Redesigning a minibinder against a Listeria galactitol transporter subunit

The target is PTS system galactitol transporter subunit IIA from Listeria grayi.

Target sequence: MAYQHMFRKDLIAFHWTAEDETQLFKQVAKELLAKGLVKDSYLAGLMDREAAFPTGLITKYLNIALPHCDTVHIETPFVYLVRLEESVTVKQMGDNQCMEARDFFFLGIKDPAEQVGLLQALMDLFMQEEFVAQYKQMDNAEQVYQLIMENLNN

Starting binder sequence: NEDEIQRRKFRKGWKEALDELEDEVKKIERKIAKLRKRRAAAEASGSGSAEEAAAAEREINRLNNLFLDMYFRAMYRVYKRVMAQ

Predicted starting complex, target first:
């Protein structure tokens, strides 16, 4: 599956704190730039895209956000997962409703055609009560990586 | 059990949305392929073609961003419809 290579153990950050979404975006952009996965224009692109198209999503079991940007800012495709210690306020896609999110899946999409399978797989995971319950019990990147890889495409 | 029903409905709705977008997606893919060839030819031709290469690049970026909009909007609409049932 083309999107499985987008998930990496070193692209999972637990126990982070951020005062708001902007501070979270700055920290993520710093990490991704240091890893060579994005161009130096990434932070501005990420912030502009979220302002124009909020990516929060209230699901039955878990509030999430799927921040992404115009493809020009991406060097290598990725999914960067961040779980915050405390939620921050974001806006839900489609209706701009304010919502709280702790779990952020930053999507590095270089070829938009690649995202079709990724979006289906992510939604399939978030719609499973058992997966979400297990995910919430995880305490570190290694546990989460194994859980996700075991449940992708199932 | 309810989770499995909703997941099946989502997968079905997502497939239907992708099928409905298929012709437009293929048209955009062909446009991007042509623009990539134009950009490469302009870059190989040297001076005088730099604006043509830049214009092709800008249009490729615009078309790639249309894909982002199309797929995220479709995902949201399908999910919302399934969960409202």
């Amino acid at each position: 599956m083309a999107y499985q290579h987008m998930f990496r153990k070193d692209l999972i950050a637990f126990h982070w704190t951020a005062e708001d979404e902007t501070q979270l975006f700055k920290q993520v952009a710093k990490e991704l730039l240091a890893k060579g996965l994005v161009k130096d224009s990434y932070l501005a692109g990420l912030m502009d895209r979220e302002a124009a198209f909020p990516t929060g999503l209230i699901t039955k079991y878990l509030n999430i956000a799927l921040p992404h940007c115009d493809t020009v800012h991406i060097e290598t495709p990725f999914v960067y997962l961040v779980r915050l210690e405390e939620s921050v306020t974001v806006k839900q896609m489609g209706d701009n409703q304010c919502m709280e999110a702790r779990d952020f899946f930053f999507l590095g999409i270089k070829d938009p055609a690649e995202q079709v399978g990724l979006l289906q797989a992510l939604m399939d995971l978030f719609m499973q009560e058992e997966f979400v319950a297990q995910y919430k019990q995880m305490d570190n990147a290694e546990q989460v990586y194994q859980l996700i890889m075991e449940n992708l495409n199932n | 059990n309810e989770d499995e029903i909703q997941r099946r409905k989502f997968r079905k709705g997502w497939k239907e949305a992708l099928d409905e977008l298929e012709d437009e997606v293929k048209k955009i893919e062909r446009k991007i392929a042509k623009l990539r060839k134009r950009r490469a030819a302009a870059e190989a031709s040297g001076s005088g073609s730099a604006e043509e290469a830049a214009a092709a690049e800008r249009e490729i970026n615009r078309l790639n961003n249309l894909f982002l909009d199309m797929y995220f909007r479709a995902m949201y609409r399908v999910y919302k419809r399934v969960m409202a049932q």

Nothing here is measured in the lab: the structures and the binding effects are all computational predictions.

Round 1. Predicted binding with M75G worsens. The binder's M75, on helix 2, rests against target L66, M93, L119 and M123, whereas glycine only grazes the last two. Removing the side chain probably leaves a hole in this hydrophobic patch, and glycine also tends to loosen a helix. The starting design remains the parent sequence, the one each new swap is built on.

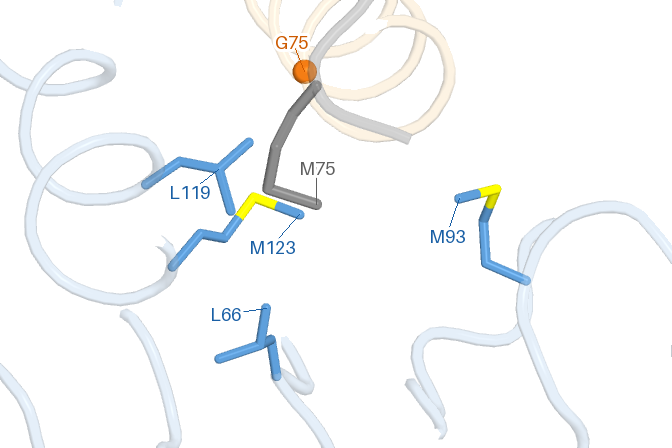
M75G with target L66, M93, L119 and M123; close-ups show the old side chain in gray, the new one in orange and target residues in blue. In every panel, a dashed line is a polar contact in that particular model; the discussion ignores those that don't recur across predictions.

Round 2. The combination of Q6F, R7H and Y76H is likely a setback for predicted binding. On binder helix 1, F6 gains packing against target K60 and M127, but H7 has a hydrogen bond to target D124 where arginine had a salt bridge. On helix 2, H76 stays against target M93 and G94 and loses L57. The lost charge pair may matter, though the three swaps cannot be separated. None is kept.

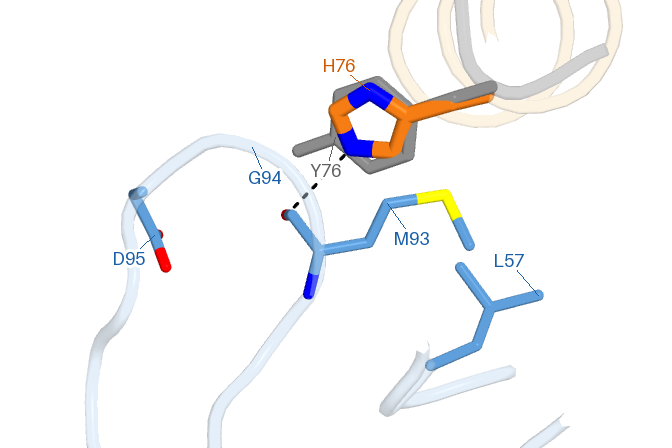
Y76H with target L57, M93, G94 and D95.

Round 3. Introducing R7Y, F10L and Y71I is predicted to lower binding to the target sharply. The binder's Y7 gives up the salt bridge and only brushes target D124. L10 keeps target M127 but loses M123, and I71 keeps target V116 but loses Q115. Contacts thin out on both helices at once, which may explain the size of the drop. The parent sequence stands.

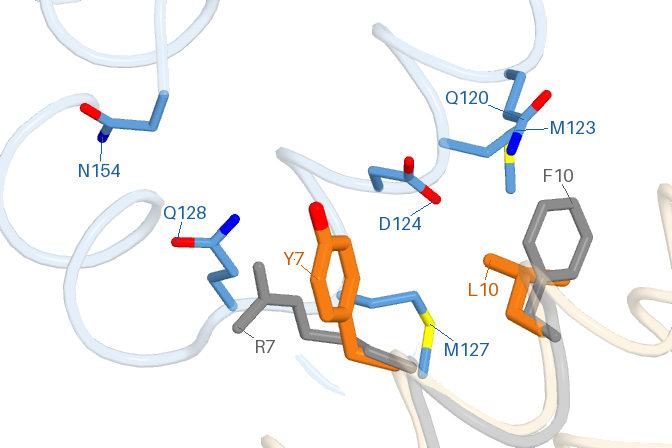
R7Y and F10L with target Q120, M123, D124, M127, Q128 and N154.

Round 4. For L68I, the computed verdict is neutral for binding. The binder's leucine lies against target H68 and I109, while isoleucine makes only glancing contacts nearby. The close fit of leucine therefore seems dispensable, at least when another hydrophobic residue replaces it. The swap is not carried forward.

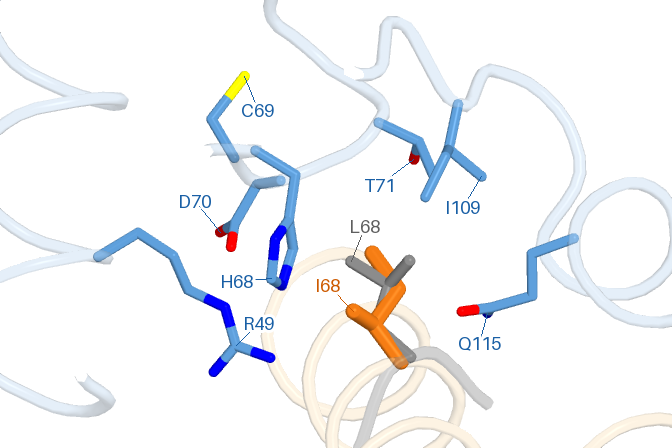
L68I with target R49, H68, C69, D70, T71, I109 and Q115.

Round 5. The binder with F67W is expected to bind the target about as avidly as the parent sequence. Tryptophan keeps phenylalanine's contact with target P112 and extends to A113. The larger ring fits but brings no clear gain, so F67 stays.

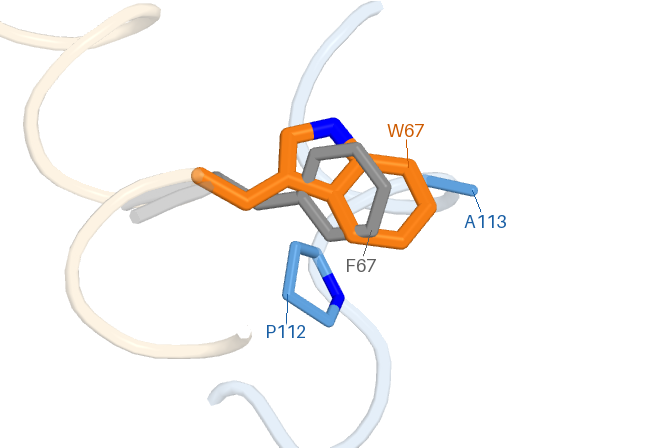
F67W with target P112 and A113.

Round 6. Modelled binding with D3Y, E29M and N64V holds. The binder's D3 hydrogen bonds to target Y61 and the E129 backbone, but also sits near E129's negative charge. Tyrosine trades all this for packing on target M127 and Q128. V64 touches target T71 instead of P112, and binder position 29 has no steady contact either way. Gains and losses may cancel, and the parent sequence is unchanged.

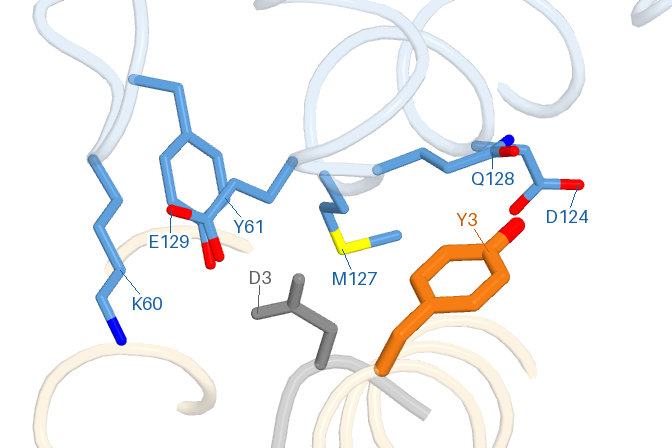
D3Y with target K60, Y61, D124, M127, Q128 and E129.

Round 7. L18E is likely an improvement in predicted binding. The leucine on binder helix 1 touches target V116, whereas glutamate has no lasting target contact. Elsewhere, binder F67 gains target A113 and binder L68 gains P112, while W14 and Y71 each give up some packing. A small shift in how the helices sit is possible, but the contacts do not really explain the gain. L18E enters the parent sequence.

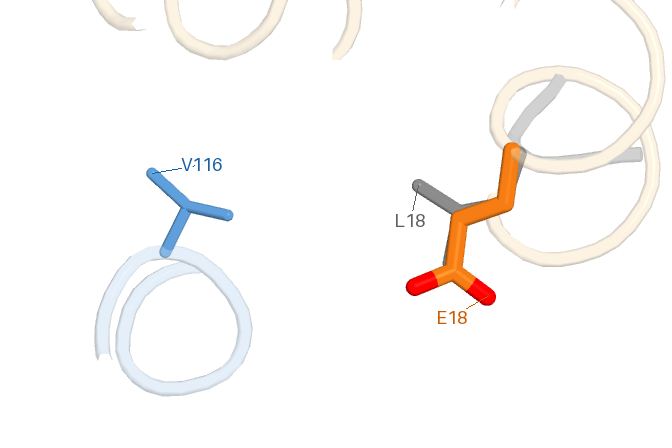
L18E with target V116.

Round 8. Introducing F10N is predicted to lower binding to the target. The binder's phenylalanine covers target Q120, M123 and M127, and asparagine exchanges that for a hydrogen bond to D124. This single swap suggests that a small polar group cannot make up for a ring lying across two methionines. F10 stays.

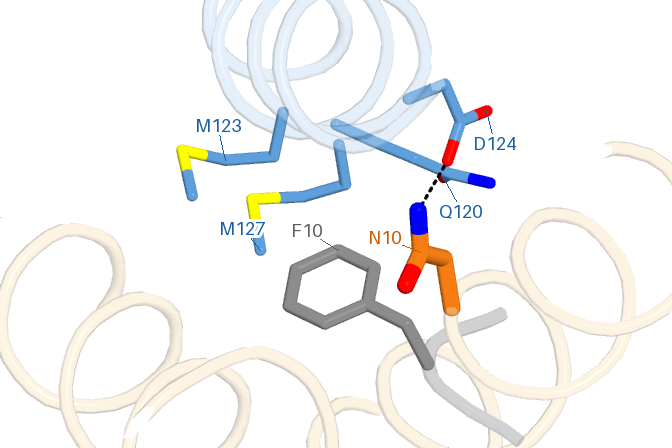
F10N with target Q120, M123, D124 and M127.

Round 9. For E29G, F72L and Y79V together, the computed verdict is destabilizing for binding. The binder's F72 fills a site formed by target F53, L66, H68, L107 and L119, of which leucine reaches only H68 and L119. V79 loses tyrosine's packing on target T59 and its hydrogen bond to the K60 backbone. Binder E29 hardly touches the target to begin with. Shrinking two aromatic residues is the plausible cost, and the set is dropped.

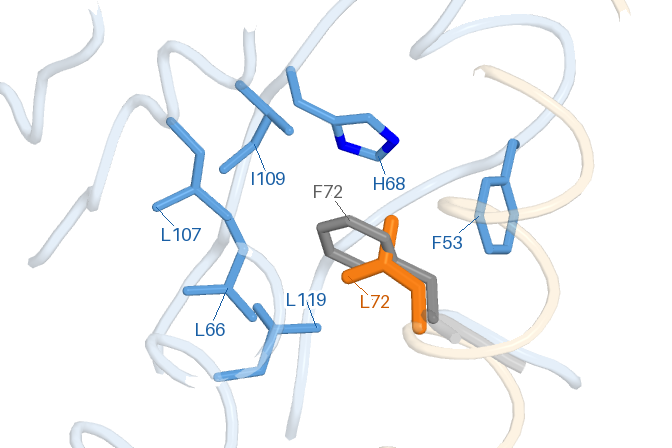
F72L with target F53, L66, H68, L107, I109 and L119.

Round 10. The binder with N64K is expected to bind as avidly as the parent sequence. Both side chains lie against target T71 and P112, and lysine trades a hydrogen bond to T71 for a salt bridge to target D111. That looks like an even exchange, so the swap is not adopted here.

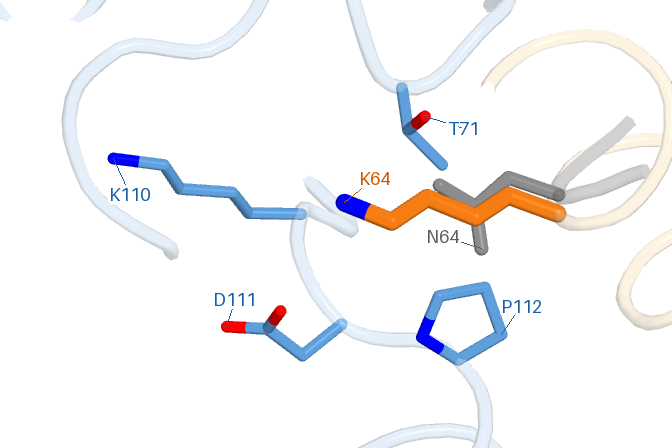
N64K with target T71, K110, D111 and P112.

Round 11. Predicted binding with R7Y, N61G and Y79F worsens. The binder's Y7 packs on target D124, M127 and Q128 but cannot form a salt bridge, and G61 loses contact with target V72. F79 preserves tyrosine's packing, yet lacks the hydroxyl to bond with the target's K60 backbone. Any of these losses could contribute, and none of the swaps is kept.

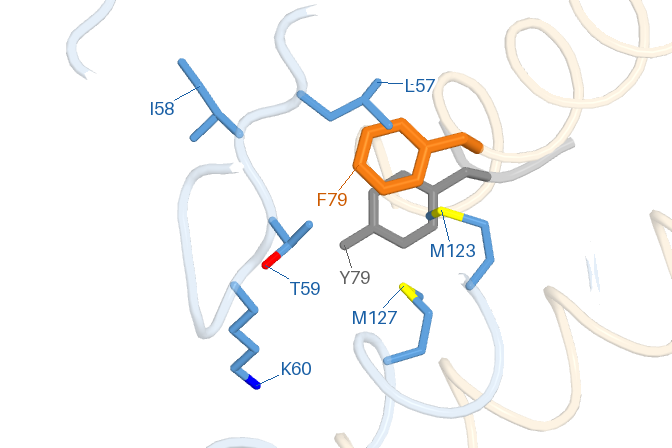
Y79F with target L57, I58, T59, K60, M123 and M127.

Round 12. The set F10L, L68M and F72N is likely a major setback for predicted binding. The binder's L10 retains only target M127, while M68 keeps leucine's contacts and adds target H68. N72 hydrogen bonds to that histidine but abandons all of phenylalanine's packing. A small polar residue in that greasy site is a natural suspect, though F10L also appears in the large drop of round 3. The parent sequence stands.

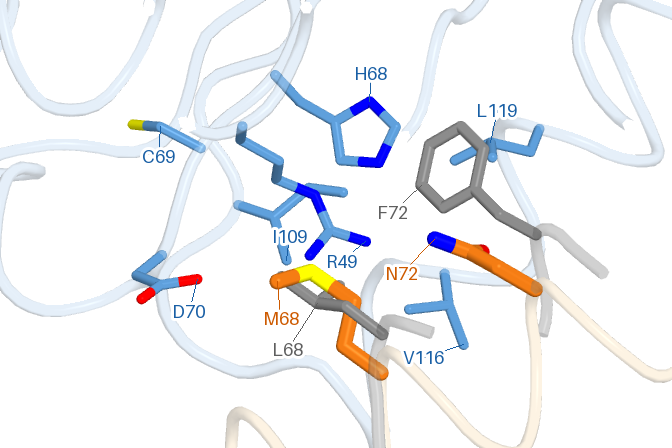
L68M and F72N with target R49, H68, C69, D70, I109, V116 and L119.

Round 13. Introducing R73Y is predicted to leave binding to the target intact. The binder's arginine leans on target F53, and tyrosine touches G94 instead. The arginine has no salt bridge to the target to lose, which may be why it is replaceable. The swap is not kept.

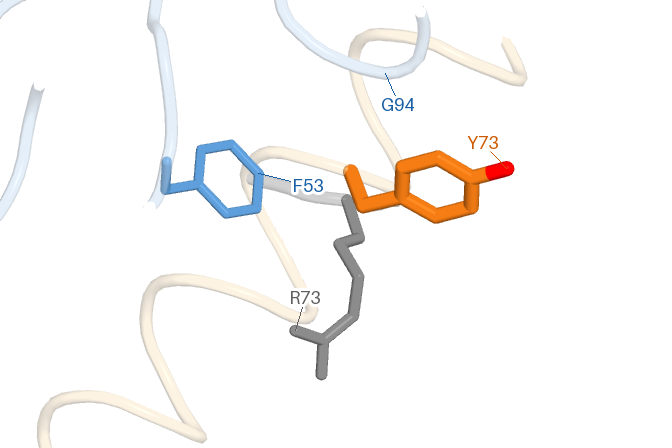
R73Y with target F53 and G94.

Round 14. R73L gets a computed verdict of neutral for binding. Leucine rests on target F53 much as arginine does. Taken with round 13, this suggests that binder position 73 needs neither a positive charge nor a particular shape. R73 stays.

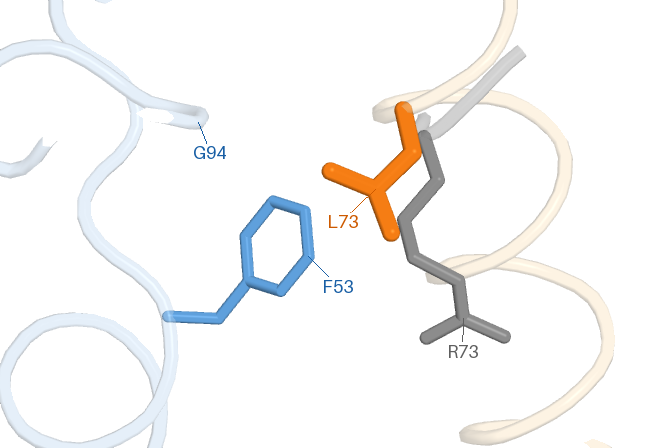
R73L with target F53 and G94.

Round 15. The binder with D3E, Q6R and F10V is expected to bind less avidly than the parent sequence. Its E3 touches target Q128 but loses aspartate's hydrogen bonds, R6 brings a positive charge close to target K60, and V10 holds only target M127. Repulsion and lost coverage could both contribute, the latter in line with round 8. All three are discarded.

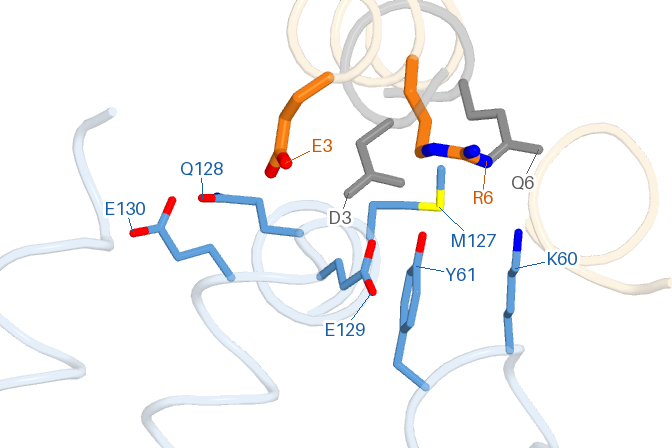
D3E and Q6R with target K60, Y61, M127, Q128, E129 and E130.

Round 16. Predicted binding with N61H, N64K and L68I improves. The binder's N61 simply touches target V72, while histidine packs on T71 and V72 and hydrogen bonds to T71 and the V72 backbone. K64 pairs with target D111 and bonds to the K110 backbone, and I68 keeps leucine's packing on target I109 and P112. N64K and L68I are each neutral alone in earlier rounds, which points to H61 or to cooperation among the three, but N61H has no separate test. All three join L18E in the parent sequence.

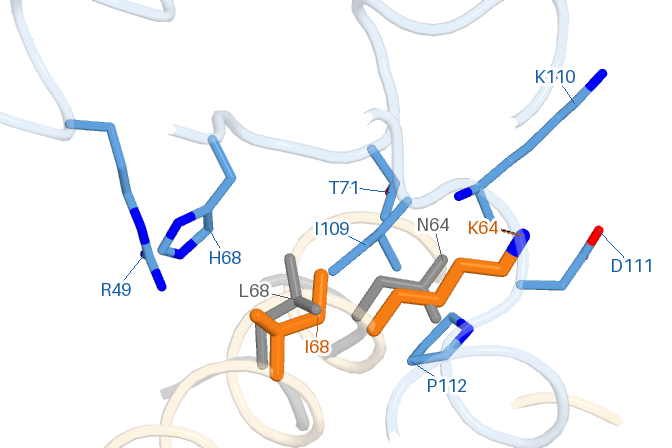
L68I and N64K with target R49, H68, T71, I109, K110, D111 and P112.

Round 17. The combination of H61Y, F72L and Y79F is likely a setback for modelled binding. Tyrosine at binder position 61 keeps the packing on target T71 and V72 without histidine's hydrogen bonds. L72 reaches only target F53 and L119, and F79 again lacks the bond to the target's K60 backbone. Lost polar contacts and a less filled site may both matter. The parent sequence is unchanged.

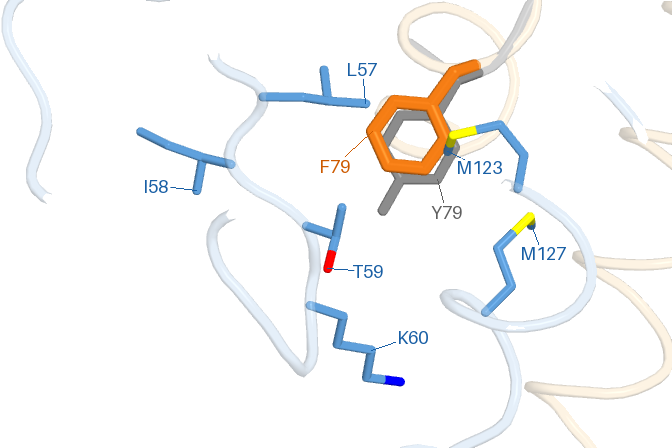
Y79F with target L57, I58, T59, K60, M123 and M127.

Round 18. Introducing I68F, Y76V and K80M is predicted to leave binding intact. The binder's F68 adds target H68, V116 and L119 to isoleucine's contacts. Meanwhile V76 keeps only target M93, losing L57, Q92 and G94, and M80 loses lysine's hydrogen bond to target Q92. Extra packing at one site may offset losses at the other. The set is not adopted.

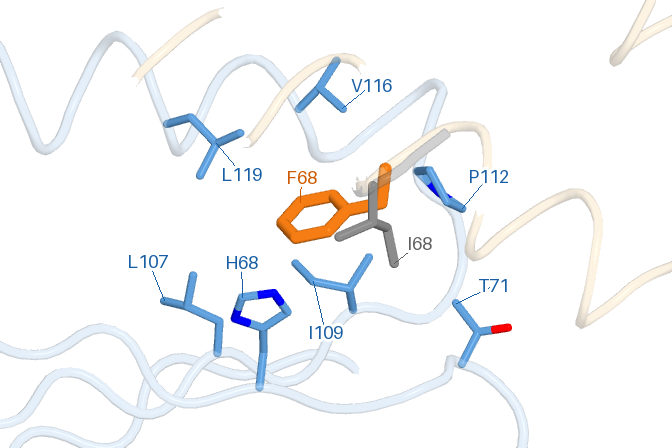
I68F with target H68, T71, L107, I109, P112, V116 and L119.

Round 19. For I68K, Y71R and V82A, the computed verdict is strongly destabilizing for binding. The binder's K68 forms a salt bridge with target D70 but leaves I109 and P112. R71 stays on target V116 and adds a hydrogen bond to Q115, while binder position 82 only skims target M127 before and after. Binder H61 also loses its hold on target T71. Placing two charges beside hydrophobic surface probably costs more than the new polar contacts return, and the swaps are dropped.

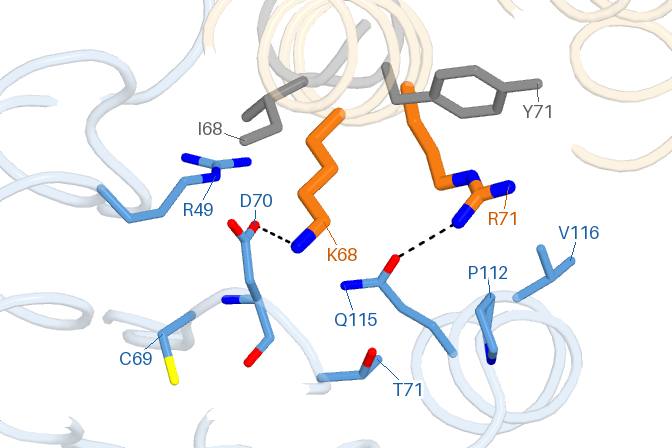
I68K and Y71R, with the old binder laid onto the new pose, beside target R49, C69, D70, T71, P112, Q115 and V116.

The best design overall comes from round 16 and carries L18E, N61H, N64K and L68I. It is predicted to bind far better than the start, with a confidently modelled interface.

Final binder sequence: NEDEIQRRKFRKGWKEAEDELEDEVKKIERKIAKLRKRRAAAEASGSGSAEEAAAAEREIHRLKNLFIDMYFRAMYRVYKRVMAQ

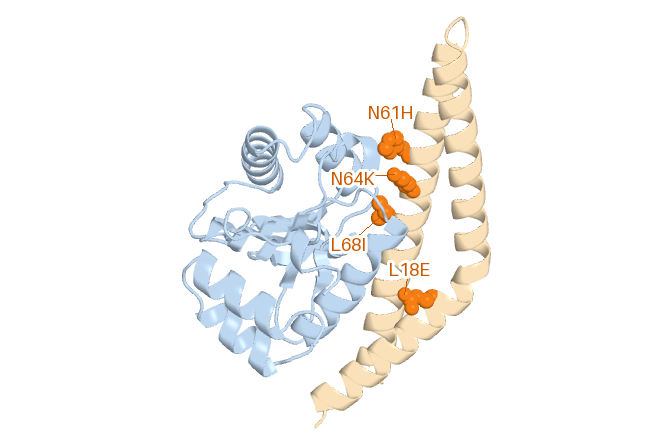
The whole final complex, with the target in pale blue, the binder in pale orange and side chains that differ from the start as orange spheres.

The predictions favor a binder that covers this target's hydrophobic surface with large nonpolar side chains. That means methionine at binder position 75 against target L66, M93, L119 and M123, and phenylalanine at 10 over target M123 and M127, both supported by single swaps. Combined swaps also point to phenylalanine at 72, near target F53 and L107, and tyrosine at 79, whose hydroxyl reaches the target's K60 backbone. Binder position 68 appears to accept leucine, isoleucine or phenylalanine beside target I109.

Around that core, the models favor matched polar partners: binder R7 for target D124, and binder H61 with K64 for target T71, V72 and D111. Glutamate beats leucine at binder position 18 for unclear reasons, and positions 67 and 73 tolerate the swaps tried. The changes to avoid, on these predictions, are small or polar replacements at binder positions 10, 72 and 75, and probably the loss of R7 or the Y79 hydroxyl, or positive charges at 68 and 71 together.